User: How can a nanobody grip a helical surface where greasy side chains lie among acidic, basic and polar ones? My target is an HPt domain-containing protein from a Planctomycetota bacterium.

Target: MTPLASGHPSEELRMNWSPETLAKPDTSTLEEIFDLKDEGDKEVLRELYQQLLEDGPLHVGELVHAMQKGELDEVDRISHRLKSSFGNLGFVAASALCNEIMRSARAGELDEAEEFVQHLEEAGEALVRGIATFLTTL

Starting nanobody: EVQLVESGGGLVQAGESLRLSCAASGSGLDIFLMGWYRQPPGKQREGVAAINDDGLTFYAESVKGRFAISKANAKNTVYLQMNSLRPEDTAVYYCKVLHDGKAYWGQGTQVTVSS

This is the structural model for those sequences.
């Protein structure tokens, strides 16, 4: 049934972790961080996107491996890195998912953390395409 | 909130060196990128050098081979070693820090290179 508290727990509990949502860049948030008219910022942004495209899949693989082994300190460390990369590069939903992985790992919530990690793993190919597509616009 | 303290600017002669530093402070620091920008007199601000949380460095072509960026992770401090300075390096130099999806700017430090 509906939530018992004054907040909006049904909305929070129903966060959309679909690959399409995770792979969608938030251009307006990105423009608050980088001046897309400044060639210096664009050059830095291109390199950061290229680095994420190359290293991101490796880091997700490491995260999945750490989760399978129950190495929660490693899950925390890797998800923190991914949260920062995604958030600063405009992938706000992917960053939020990584934050939930971090939070659940720190809380020792193994089943919850594994579920969140699975969502990120399932979005891997969509994230690669989303990052690569946005990179071509720079 | 992030506070930035820049230092190291000044007046030097062409061919000399300067070292700029920028220390970031605040609670819960999660710095993704630290960098230096400069605004020459009468010109738009331009990027100079940056270093990300993995230690990857980026340089403007005009400073490549002369400037070196580095950081001290334990102190959330970024340094810019500026060697072989030229009059065209004269500018106000700004530290920029990306933290938690936001950009923070220092107040700027003047570097003046006389011939």

Expert: It has to cover the hydrophobic patches while leaving nearby polar groups with partners or water. All structures and binding outcomes here are computed, not measured. Numbering is sequential along each chain, with no antibody scheme. Edited residues are the binder's, and their contact partners are the target's. Each round is compared with the parent sequence, the best so far, which changes only when a variant beats it.

User: What does L33F+D54Q do?

Expert: L33 in CDR1 rests on V44, while D54 in CDR2 hydrogen-bonds to Q51 and forms a salt bridge with R81. The pair is predicted to weaken binding. F33 additionally reaches L48, but Q54 keeps only a neutral hydrogen bond and packing with R81. Losing the charge pair may matter, as may the ring's bulk.

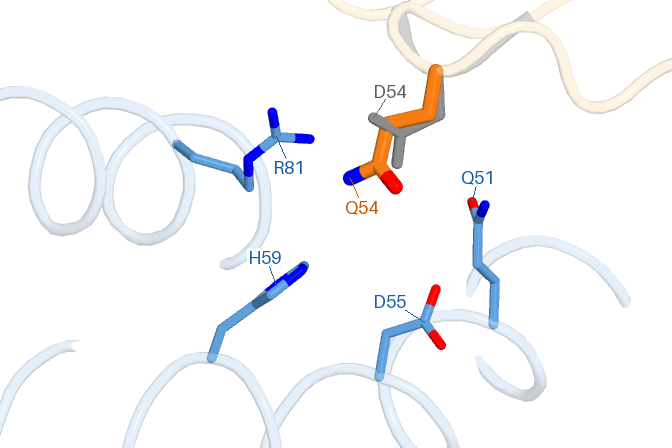
D54Q near Q51, D55 and R81, with the old side chain gray, the new one orange and target residues blue. The close-ups each come from a single predicted structure, whose polar contacts are dashed; the text follows the consensus of the predictions, so the two can differ.

User: And F58V+D100L+A103I?

Expert: F58 in CDR2 covers V44, E47 and L48. In CDR3, D100 grazes K83 and N88, and A103 touches I33. This combination is predicted to strengthen binding and becomes the parent sequence. V58 meets E43, V44 and E47, L100 has no stable partner, and I103 stays on I33. Binder L33 gains F34 and L48, so the smaller valine may let its neighbours settle closer.

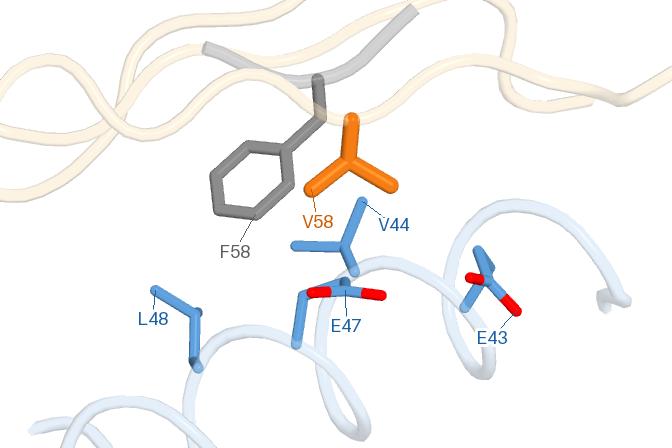
F58V beside target E43, V44, E47 and L48.

User: How does L56I+G101R fare?

Expert: L56 in CDR2 spans E47, L48 and Q51, and the backbone of G101 in CDR3 bonds to N88. The variant is a poorer predicted binder. R101 keeps that bond and adds G87 and S95, but I56 holds only Q51. Isoleucine branches nearer the backbone and perhaps cannot match leucine's coverage.

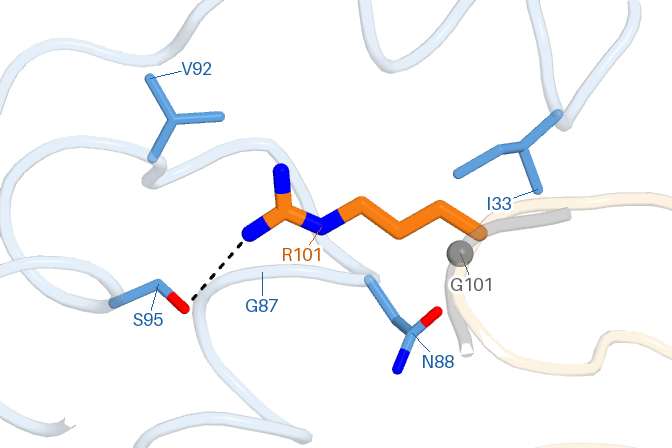
G101R near target G87, N88 and S95.

User: What about N52S+L56R+V58F+I103T?

Expert: N52 in CDR2 touches L48 and hydrogen-bonds to Q51. L56 and V58 line the same helix, and I103 meets I33. These edits are expected to reduce affinity sharply. F58 regains L48 and T103 keeps I33, but S52 loses steady contact and R56 holds only Q51. Weaker CDR2 anchoring is a plausible cause.

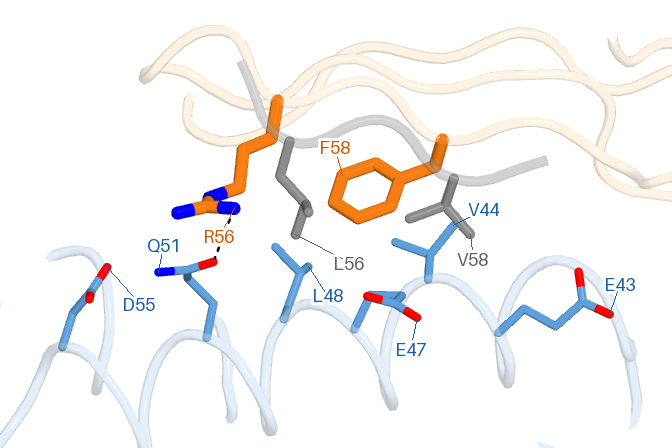
V58F and L56R along target V44, E47, L48 and Q51.

User: What happens with G101A+I103A?

Expert: G101 bonds to N88 through its backbone, and I103 leans on I33. The pair is predicted to be advantageous and is carried forward. Both contacts persist, and binder F32 gains S84, although binder K96 loses its salt bridge to D41. Alanine may steady the loop at 101, and the reversal at 103 suggests that isoleucine was not behind the earlier gain.

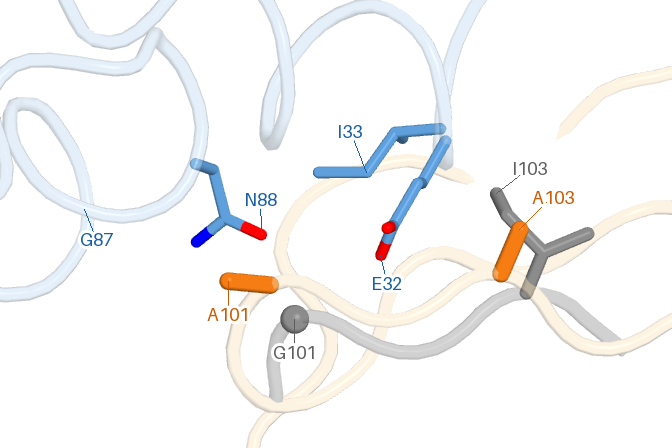
G101A and I103A near target E32, I33 and N88.

User: And D30N+A50P+N52T+L98D?

Expert: D30 in CDR1 hydrogen-bonds to H80, A50 touches V44, N52 holds L48 and Q51, and L98 in CDR3 covers I33 and F34. The variant is far less likely to bind, by the model. The pose shifts: N30 lets go, T52 loses Q51, D98 loses F34, and P50 stays on V44. Lost hydrogen bonds and a charge against a greasy patch could both contribute.

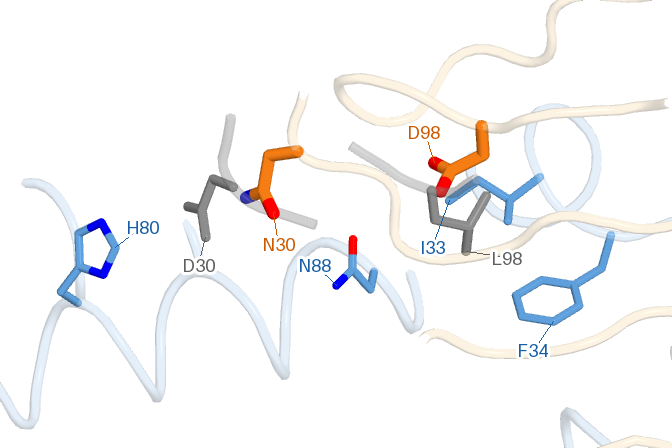
L98D and D30N with target I33, F34 and H80.

User: How about L56R+V58F+A101R+A103I?

Expert: L56 and V58 share E47, A101 bonds to N88, and A103 touches I33. The set is predicted to be severely damaging. Yet R56 forms salt bridges with target E54 and D55, and R101 reaches S95, so the new contacts do not explain the result. F58 leaves V44 and binder K96 loses its bond to the I33 backbone, hinting at poorer seating.

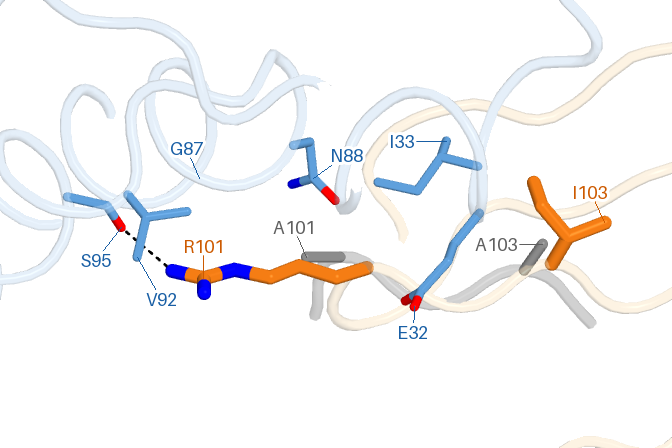
A101R and A103I near target I33, N88 and S95.

User: What comes of D30V+L33F+L56I?

Expert: D30 bonds to H80, L33 lies against F34, V44 and L48, and L56 touches E47 and Q51. Together the edits are predicted to weaken binding greatly, and no reliable pose emerges. Valine's side chain cannot hydrogen-bond, and phenylalanine may crowd the patch.

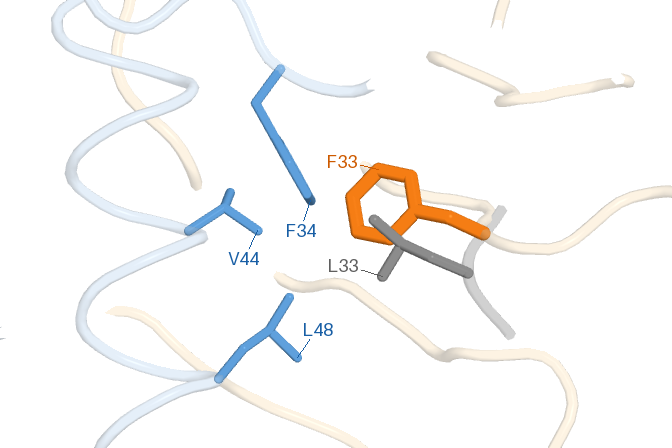
L33F with target F34, V44 and L48.

User: And F32Y+A50L+D54K+L98A?

Expert: F32 in CDR1 sits among L48, S84, S85, N88 and L89, and A50 touches V44. D54 now lies near the like charge of D55, and L98 covers I33 and F34. This variant is a better predicted binder and becomes the parent sequence. Y32 retains L48, N88 and L89, L50 keeps V44, and A98 keeps I33. K54 lies along Q51 and R81 and hydrogen-bonds to S85, while binder A103 gains a backbone bond with E32. Relieving the repulsion may help, though no edit is isolated.

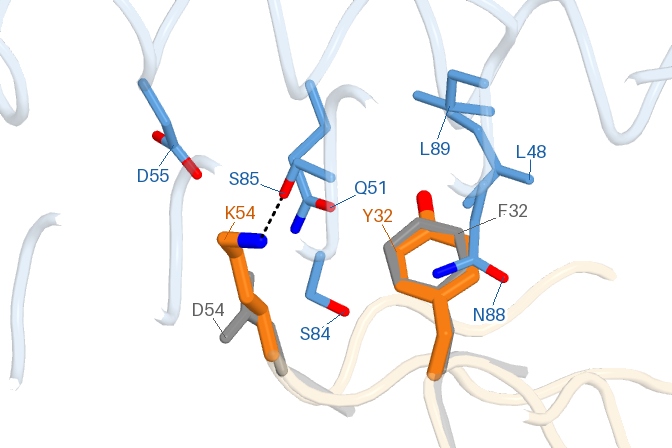
F32Y and D54K among target L48, Q51, D55, S85 and N88.

User: What does D30E+L50I do?

Expert: D30 bonds to H80 and L50 rests on V44. The pair is predicted to be tolerated, with essentially no change, so the parent sequence stays. E30 still bonds to H80 and also leans on it, and I50 keeps V44. Both edits preserve the chemistry, which probably explains the tie.

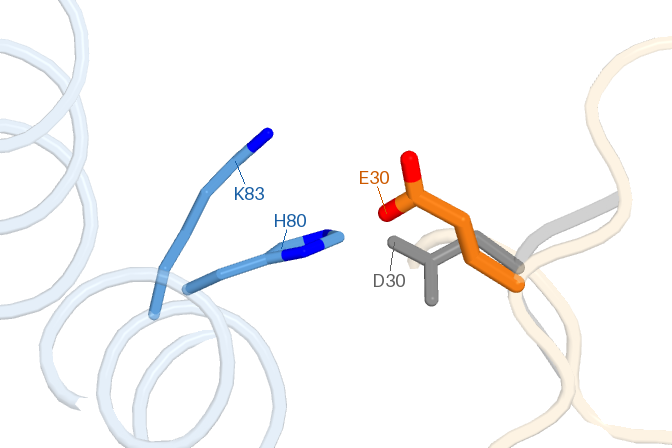
D30E beside target H80 and K83.

User: How does N52D+L56S+V58W fare?

Expert: N52 and L56 both engage L48 and Q51, and V58 meets V44 and E47. A steep drop in affinity is expected. The pose moves, D52 and S56 lose steady contact, and W58 only brushes the helix. This acidic stretch probably suits neither an extra carboxylate nor the loss of leucine's packing.

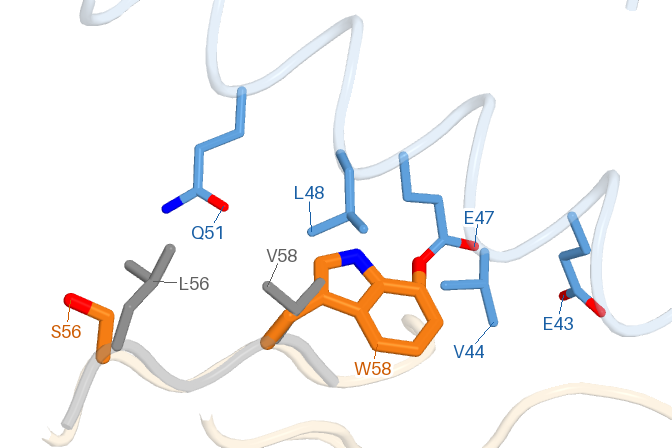
V58W and L56S near target V44, E47 and Q51, with the old binder laid onto the new pose.

User: What about Y32S+N52I+K54H?

Expert: Y32 contacts L48, N88 and L89, N52 bonds to Q51, and K54 bonds to S85. The edits are predicted to be highly damaging. In a shifted pose, S32 has no lasting contact, I52 meets L48 and N88, and H54 moves to H80. Serine is likely too small to replace the central ring.

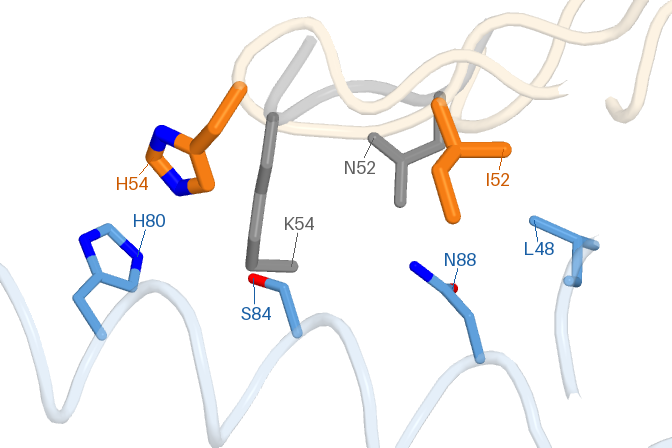
K54H and N52I near target L48, H80 and N88, with the old binder laid onto the new pose.

User: And Y32H+L50P+K96Y+K102R?

Expert: Y32 covers L48, N88 and L89, and L50 touches V44. In CDR3, K96 bonds to the I33 backbone, and K102 skims E32 and I33. The variant is a much poorer predicted binder, with no dependable placement. Proline may distort its strand, and tyrosine lacks lysine's flexible, charged tip.

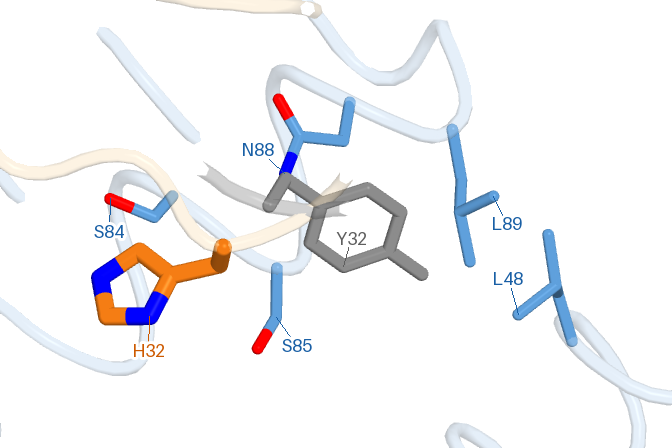
Y32H with target L48, N88 and L89.

User: What happens with K54D+L56R+A98L+A101G?

Expert: K54 engages Q51, R81 and S85, L56 spans E47, L48 and Q51, A98 touches I33, and A101 bonds to N88. This set is predicted to weaken binding drastically, leaving the pose uncertain. Three edits restore earlier residues, possibly reviving the repulsion with D55, and arginine again displaces leucine at 56.

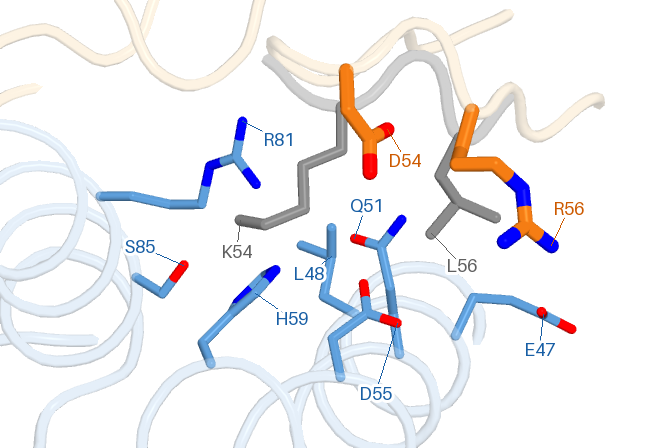
L56R and K54D near target Q51, D55 and R81, with the variant laid onto the earlier pose.

User: How about Y32I+L33F+N52S+L56I?

Expert: Y32, N52 and L56 converge on L48, while L33 touches F34. By the model, the variant is much less likely to bind, and it finds no convincing arrangement. Reshaping so much of the packing around L48 may be the cause.

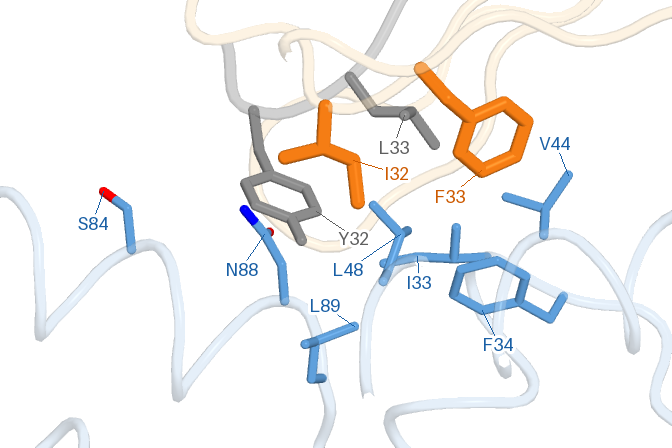
Y32I and L33F near target F34, L48 and L89.

User: And K96R+A101H+A103W?

Expert: K96 bonds to the I33 backbone, and the main chains of A101 and A103 bond to N88 and E32. These edits are expected to reduce affinity heavily, and no trustworthy pose results. Larger side chains might keep CDR3 from approaching closely enough for those bonds.

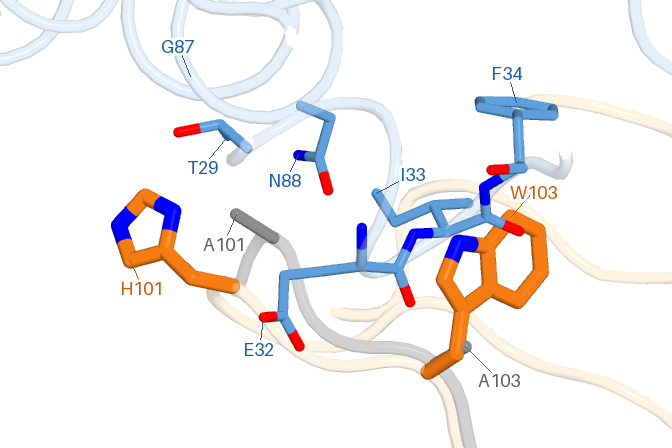
A101H and A103W near target E32, I33 and N88, with the variant laid onto the earlier pose.

User: What does D30V+L56G do?

Expert: D30 bonds to H80, and L56 covers E47, L48 and Q51. The pair is predicted to be very damaging, with no settled binding mode. The edits remove a carboxylate and an entire hydrophobic side chain, and either loss could be responsible.

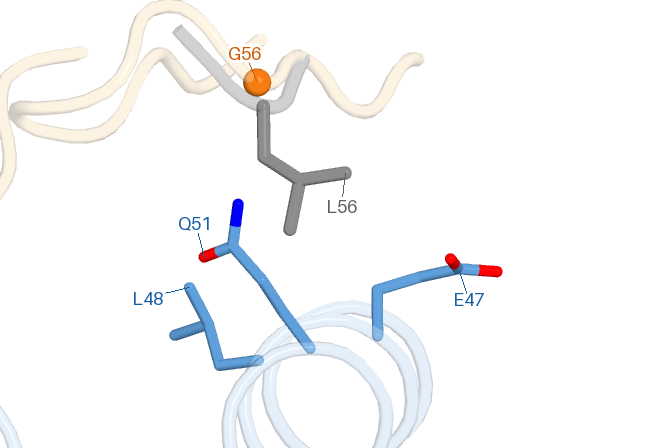
L56G by target E47, L48 and Q51, with the variant laid onto the earlier pose.

User: What about L50K+D53H+L56I+V58S?

Expert: L50, L56 and V58 line the helix from V44 to Q51, and D53 in CDR2 grazes S84. The outcome is a far poorer predicted binder that cannot be placed with confidence. Lysine and serine probably make poor partners for hydrophobic V44.

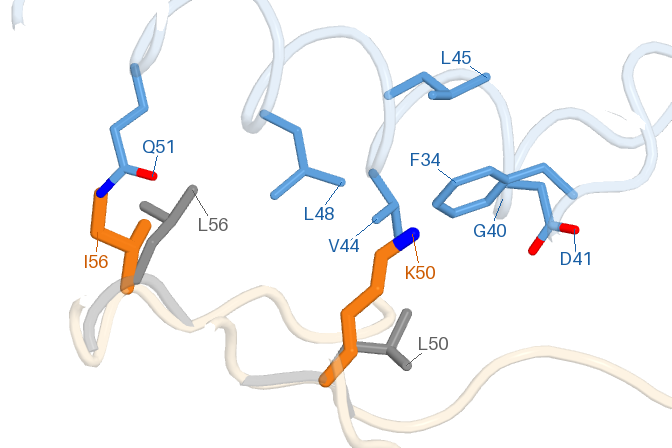
L50K and L56I near target V44, L48 and Q51, with the variant laid onto the earlier pose.

User: Which design is best overall, and what does this target want?

Expert: The best carries F32Y+A50L+D54K+F58V+L98A+D100L+G101A. It is a far better predicted binder than the start, with a confidently modelled interface.

Final nanobody: EVQLVESGGGLVQAGESLRLSCAASGSGLDIYLMGWYRQPPGKQREGVALINDKGLTVYAESVKGRFAISKANAKNTVYLQMNSLRPEDTAVYYCKVAHLAKAYWGQGTQVTVSS

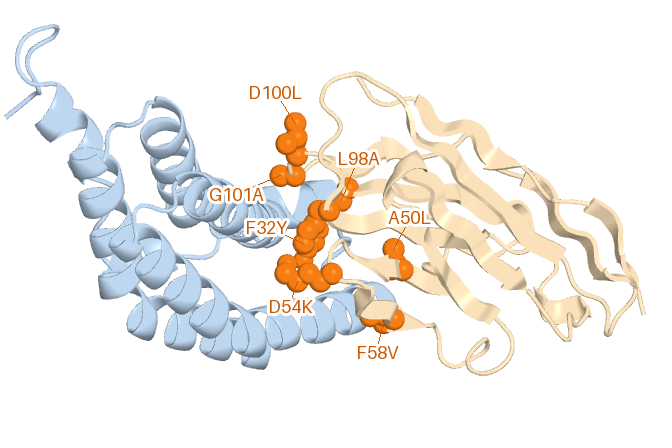
The final complex, with the target pale blue, the binder pale orange and side chains that differ from the start as orange spheres.

The predictions favor hydrophobic cover over target V44, L48 and L89: an aromatic at binder position 32, leucine or isoleucine at 50, leucine at 56 and a compact valine at 58. Around that core they favor an acid at 30 for H80, N52 for Q51, K54 for S85 and framework Y37 for D41. In CDR3 they favor K96 and alanines at 98, 101 and 103, lying close to target E32, I33 and N88.

They disfavor replacing N52 or L56, phenylalanine at 33, proline at 50, and bulky residues at 58 or 101. Every round changes several residues, so these preferences are inferences from combinations.